# Side-chain replacements in a minibinder against a DUF2293 protein

The target was a DUF2293 domain-containing protein from Alphaproteobacteria.

Target sequence: MCPMTRRHQLEQALSLLAPTLPQWEKQAALDHAQDSPGLRRGSVQAAAWLSLVALARHHFTDYDALLEDGYSRDAARAMVCGQLNAVLLSWGCRRTVGEDDPAWSADIFPSRSSRPE

Starting binder sequence: NSLRKIKYKNLAKALNKMEETGAAKGIKSEEELSEILAEMIESIGNAGNVEEFKKLIEEKGVISEENKELIKIVEEFAEDYFAEKEEYERER

Predicted complex (target, then binder):
Amino acid sequence: MCPMTRRHQLEQALSLLAPTLPQWEKQAALDHAQDSPGLRRGSVQAAAWLSLVALARHHFTDYDALLEDGYSRDAARAMVCGQLNAVLLSWGCRRTVGEDDPAWSADIFPSRSSRPE
Amino acid sequence: NSLRKIKYKNLAKALNKMEETGAAKGIKSEEELSEILAEMIESIGNAGNVEEFKKLIEEKGVISEENKELIKIVEEFAEDYFAEKEEYERER
Repeated sequence: MCPMTRRHQLEQALSLLAPTLPQWEKQAALDHAQDSPGLRRGSVQAAAWLSLVALARHHFTDYDALLEDGYSRDAARAMVCGQLNAVLLSWGCRRTVGEDDPAWSADIFPSRSSRPE
Repeated sequence: NSLRKIKYKNLAKALNKMEETGAAKGIKSEEELSEILAEMIESIGNAGNVEEFKKLIEEKGVISEENKELIKIVEEFAEDYFAEKEEYERER
């Protein structure tokens, strides 16, 4: 009997964290968790959580736009923290991110020039 | 995509208003709140305008008729979304 793959374990963790996460978003989070060197080395639970937060922050909030407008990282985090938690909650995620959460400190997404569509 | 960001931006605004006004107090659990938010996203994606959205939300029965503050916020969510969607489509 072979153990489950890490991608499968990550998918199970994401499904528990965010039961209504749509399939495209789930695959994007999985791809990031596997592509990021820091996330490949972490526990499955940590990698699932951090990839989910990064997905929501980058693609579903105004975070990047605020940075582009010249806001500091701390200010941008404070401004979108509520938005980020609304996205997570709409995916059924009961875990929230505070302004001081370590998940903000892990800039785990690489340069974004290669994301599809 | 851009419509996805418009959809979830307006969801976040609606959730913030629910917390600020106390409309969320009429919701008995985070599971119920999460279900309402997910239904707003599903229904707004299947509706062509505010009136169609309102019918879809009413048919699902996820919002108590007694929670008038919540109903107002959910209606504003749809109004804001379709106004932004129209603006987005005009610029393309």

Every complex described here was modelled, and every binding outcome was predicted from those models rather than measured.

Mutant 1. We begin with Tyr8Ile, for which the predicted change in binding was essentially nil. Tyr8, on the binder's first helix, rested against the target's Phe60. Isoleucine kept that contact and also reached the target's Gln83 and Val87, so in this pose a branched hydrocarbon could apparently stand in for the ring. Tyrosine stayed.

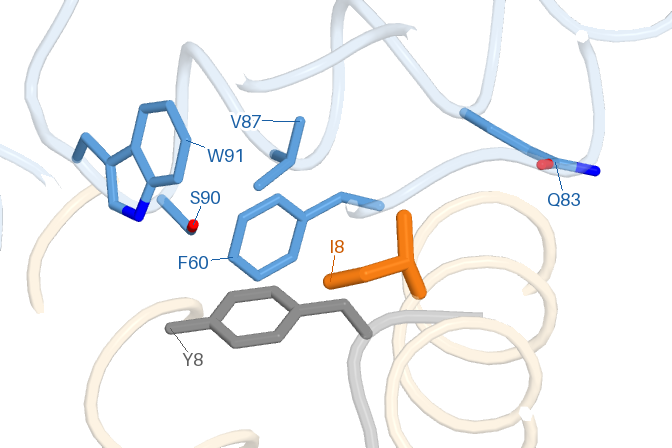
Tyr8Ile, with the old side chain in gray, the new one in orange, and target residues including Phe60, Gln83 and Val87 in blue. In every panel, a dashed line is a polar contact in that particular model; the text follows the consensus of the predictions, so the two can differ.

Mutant 2. With Tyr8Met and Lys9Asn together, the computed binding outlook was strongly negative. Tyr8 had lain against the target's Phe60 and Lys9 had grazed its Asp62, but the mutant could not be placed reliably on the target. Neither replacement could be blamed alone, and both were dropped.

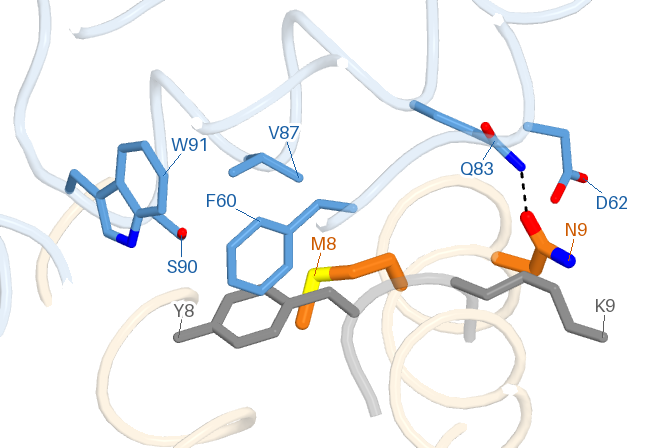
Tyr8Met and Lys9Asn near the target's Phe60, Asp62 and Gln83.

Mutant 3. Leu37His was predicted to destabilize the complex severely. Leu37, on the binder's second helix, sat against the target's Leu89 and Ser90, whereas histidine gave no dependable pose. A polar ring was probably a poor substitute in a leucine-to-leucine contact, and Leu37 was kept.

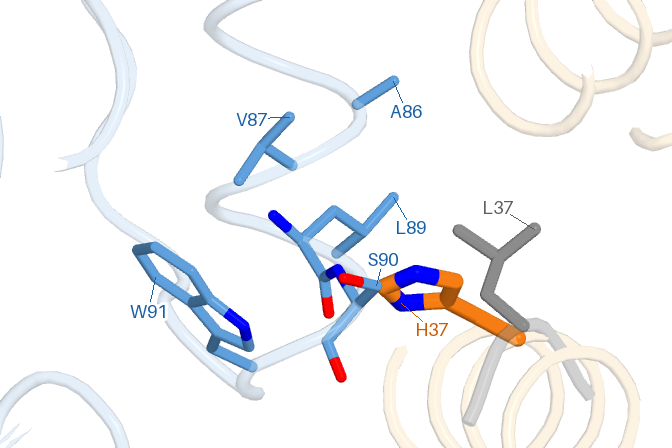
Leu37His laid onto the earlier design's pose, beside the target's Ala86, Leu89 and Ser90.

Mutant 4. Against the target, Ser34Thr made for a worse predicted binder. Ser34, also on the second helix, touched the target's Leu89 and hydrogen-bonded to the backbone of Leu89 and Gly92. With threonine, the binder's placement became uncertain. The hydroxyl was still available, so the added methyl group may have been hard to fit. Serine remained.

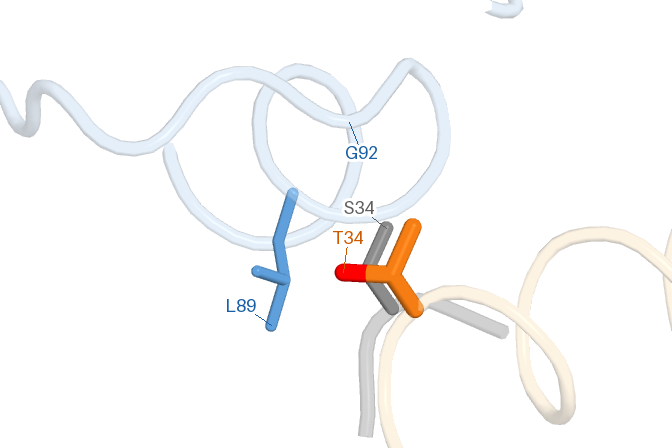
Ser34Thr beside the target's Leu89 and Gly92.

Mutant 5. For Ser34Ala with Glu35Lys, the expected change in binding was negligible. Alanine lost the backbone hydrogen bonds but still touched the target's Leu89, while binder position 35 made no lasting contact with either charge. This suggested that small size mattered more than the hydroxyl at position 34, although compensation by Lys35 could not be excluded. Neither replacement was retained.

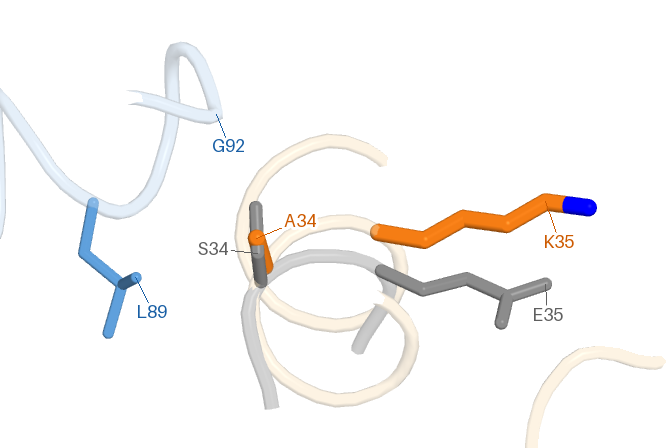
Ser34Ala and Glu35Lys, shown with the target's Leu89 and Gly92.

Mutant 6. Glu30Val had a positive binding outlook in the models. Both glutamate and valine, on the second helix, only brushed the target's Leu89 and Arg94, so the contacts did not explain the gain. The mutant carrying Val30 became the best design so far.

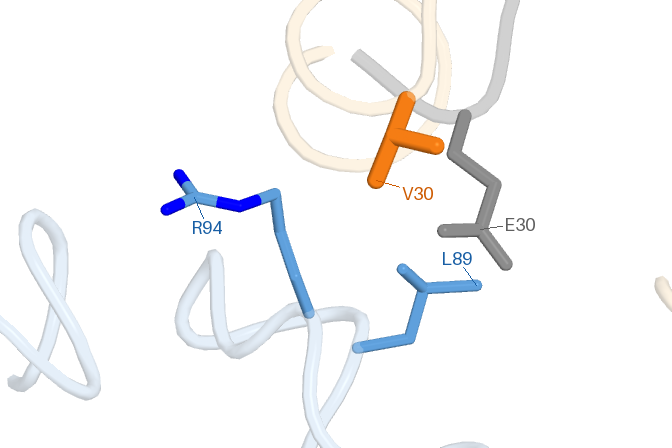
Glu30Val near the target's Leu89 and Arg94.

Mutant 7. Lys7Ala, added to that design, was predicted to stabilize the complex. Neither side chain at this first-helix position held on to the target, but the binder shifted its pose. Its Arg4 left the target's Phe60 and the backbone of His59 and formed a salt bridge with Glu25. Its Tyr8 gained hydrogen bonds to the target's Glu25 and Trp91. The benefit therefore seemed indirect, arising through neighbouring residues, and Ala7 was carried forward.

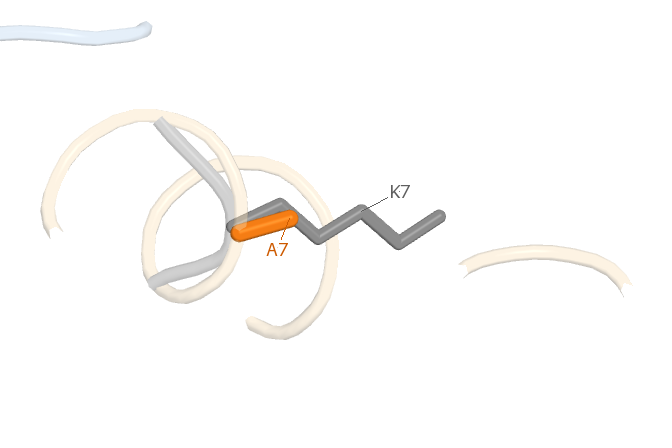
Lys7Ala, with the old binder laid onto the new pose and no target residue near enough to draw.

Mutant 8. Leu33Tyr made for a much worse predicted binder. On the second helix, leucine and tyrosine both lay against the target's Leu89, so the contacts offered no clear cause. The larger ring with its polar tip may have suited this hydrophobic spot poorly. Leucine stayed.

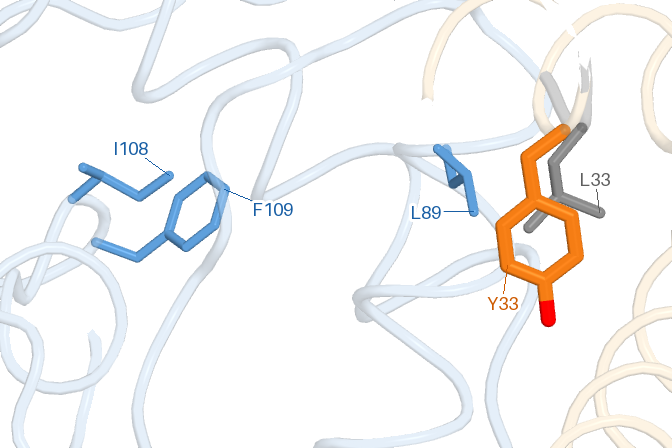
Leu33Tyr with the target's Leu89, Ile108 and Phe109.

Mutant 9. For Tyr8Phe, the computed change in binding was a large decrease. Removing the hydroxyl removed the hydrogen bonds to the target's Glu25 and Trp91, and packing against both was lost too. The ring still met Phe60 and Val87, but the pose shifted, bringing the binder's Arg4 onto the target's Phe60 and the binder's Lys5 to the target's Thr61 and Gln83. Why had isoleucine been tolerated earlier? Tyr8 had not yet formed those hydrogen bonds, so there was presumably less to lose. Tyrosine was kept.

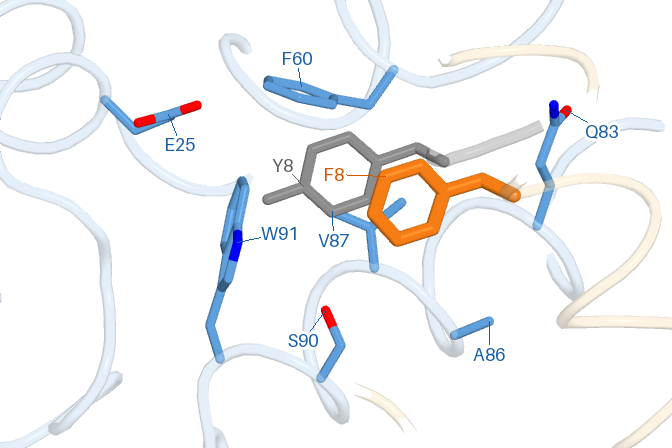
Tyr8Phe among the target's Glu25, Phe60, Val87 and Trp91.

Mutant 10. The modelled binding outlook for Ala12Val was neutral. Valine, like alanine, leaned from the first helix onto the target's Gln83. Elsewhere, the binder's Lys5 and Val30 picked up the target's His59 and Trp104, respectively, while its Lys9 lost a salt bridge to the target's Asp62. These changes may have balanced out, and alanine remained.

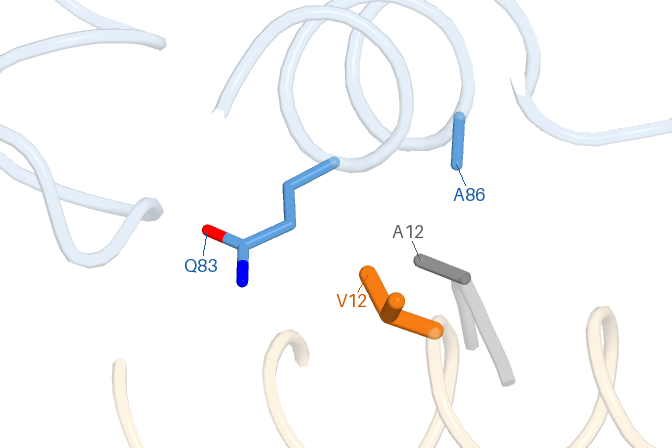
Ala12Val beside the target's Gln83 and Ala86.

Mutant 11. Lys9Leu was predicted to stabilize the complex greatly. The first helix gave up its salt bridge to the target's Asp62, and leucine instead nestled against Thr61, Asp62 and Gln83. The binder's Lys5 also reached the target's His59. An exposed salt bridge competes with water and often contributes little, so covering this patch with a nonpolar side chain may have been worth more. Leu9 joined Ala7 and Val30 in the best design so far.

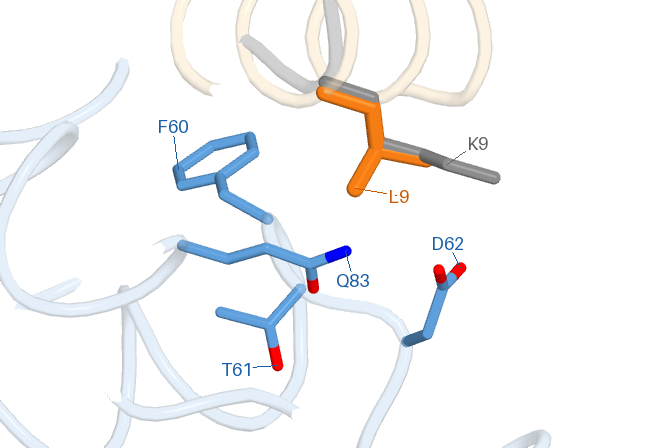
Lys9Leu with the target's Phe60, Thr61, Asp62 and Gln83.

Mutant 12. Together, Gly45Asn and Arg92Gln made for a better predicted binder. Position 45 lay in the second helix and position 92 at the chain's end, and neither engaged the target steadily before or after. The binder's Leu9 lost touch with the target's Asp62, and its Ser34 lost the hydrogen bond to the target's Gly92. The contacts thus left the improvement unexplained, and neither replacement could claim it alone. Both were carried forward.

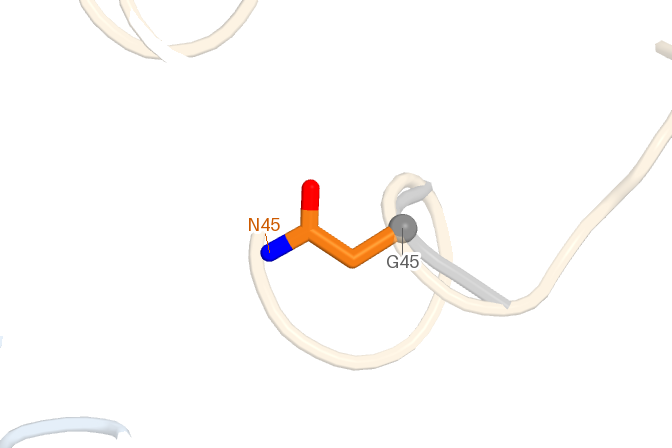
Gly45Asn, with the old binder laid onto the new pose and no target residue within drawing range.

Mutant 13. With Tyr8Arg and Ser34Leu, predicted binding decreased sharply. Tyr8 had fitted among the target's Glu25, Phe60, Val87 and Trp91, and Ser34 had bonded to the backbone of its Leu89. The mutant had no trustworthy pose. A charge in the largely hydrophobic tyrosine site, extra bulk at position 34, or both could have been responsible. The pair was discarded.

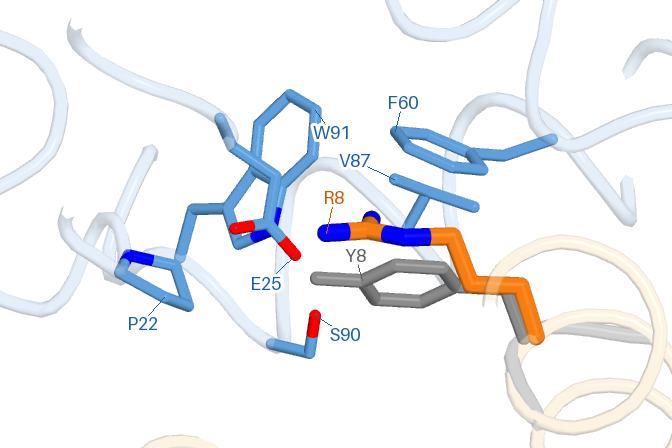
Tyr8Arg laid onto the earlier design's pose, near the target's Glu25, Phe60, Val87 and Trp91.

Mutant 14. For Ala12Gly, the computed binding outlook was negative. Alanine's methyl group had rested on the target's Gln83, whereas glycine merely skimmed its Ala86. The lost packing, perhaps with glycine's tendency to loosen a helix, was a plausible cause. Alanine stayed.

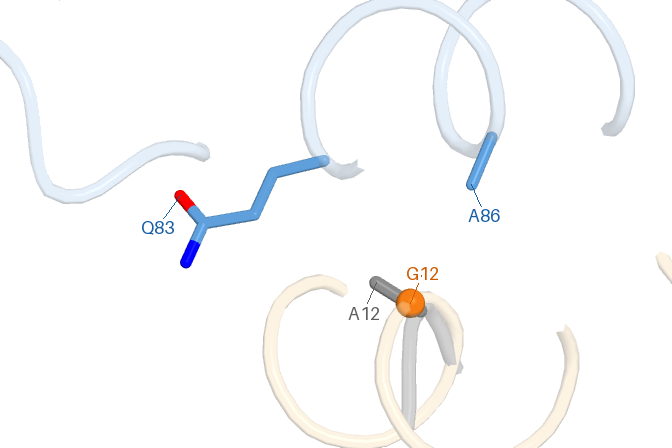
Ala12Gly next to the target's Gln83 and Ala86.

Mutant 15. Ile27Val was expected to leave the stability of the complex about unchanged. This binder loop residue made no sustained target contact in either form. Elsewhere, the binder's Leu9 regained the target's Asp62 and its Arg4 stopped packing against the target's Glu25, apparently with little net effect. Isoleucine was retained.

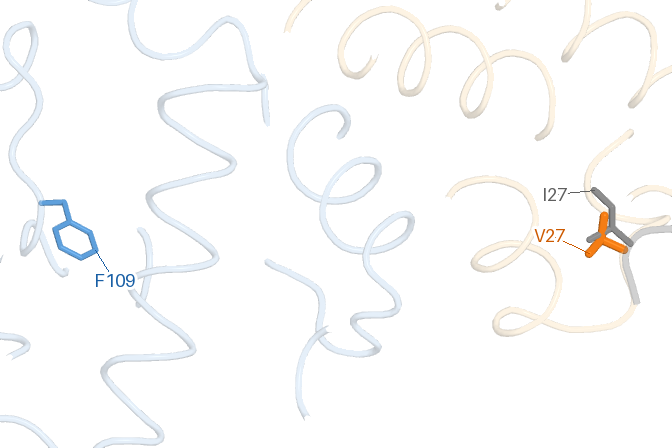
Ile27Val, shown with the target's Phe109.

Mutant 16. Against the target, Ala12Met made for a far worse predicted binder. Methionine touched the target's Gln83 just as alanine had, so no lost contact accounted for the drop. Since valine had been tolerated, the longer side chain may have exceeded the available room. The replacement was dropped.

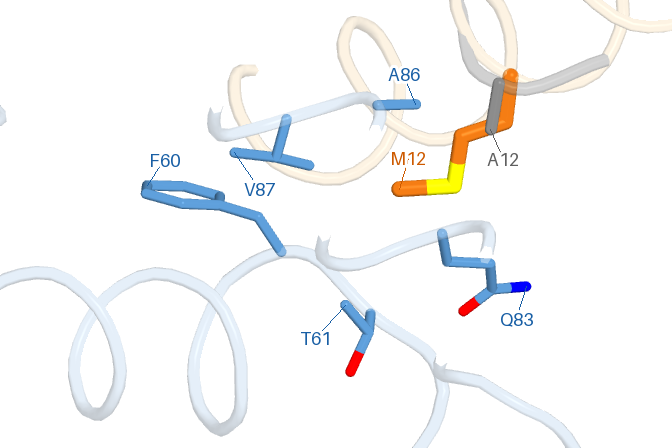
Ala12Met among the target's Phe60, Thr61, Gln83, Ala86 and Val87.

The best design overall was mutant 12, which carried Lys7Ala, Lys9Leu, Glu30Val, Gly45Asn and Arg92Gln. It was predicted to bind far better than the start, and its interface was modelled with confidence.

Final binder sequence: NSLRKIAYLNLAKALNKMEETGAAKGIKSVEELSEILAEMIESINNAGNVEEFKKLIEEKGVISEENKELIKIVEEFAEDYFAEKEEYEREQ

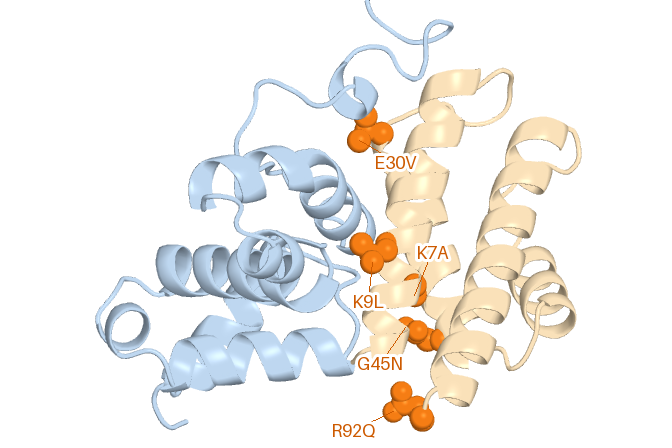
The whole final complex, with the target in pale blue, the binder in pale orange and side chains that differ from the start as orange spheres.

So what did this target want from a binder? On the first helix, the predictions favored tyrosine at position 8 in the final pose, with its ring against the target's Phe60 and Val87 and its hydroxyl bonded to Glu25 and Trp91. They preferred leucine to lysine at position 9, beside the target's Thr61, and a compact alanine or valine at position 12, against its Gln83. Around these, the binder's Arg4 paired with the target's Glu25, its Lys5 lay on His59 and Phe60, and its Leu15 and Glu19 reached Trp104, although none of those binder residues was varied.

On the second helix, the predictions favored leucines at positions 33 and 37 and a small serine or alanine at 34, all gathered around the target's Leu89. The binder's Val30 and the untested Glu31 met the target's Arg94. Away from direct contact, the models preferred Ala7 and, as a pair, Asn45 and Gln92.

They argued against removing the Tyr8 hydroxyl once it had partners, against glycine or methionine at position 12, against polar rings at 33 or 37, and against added bulk at 34.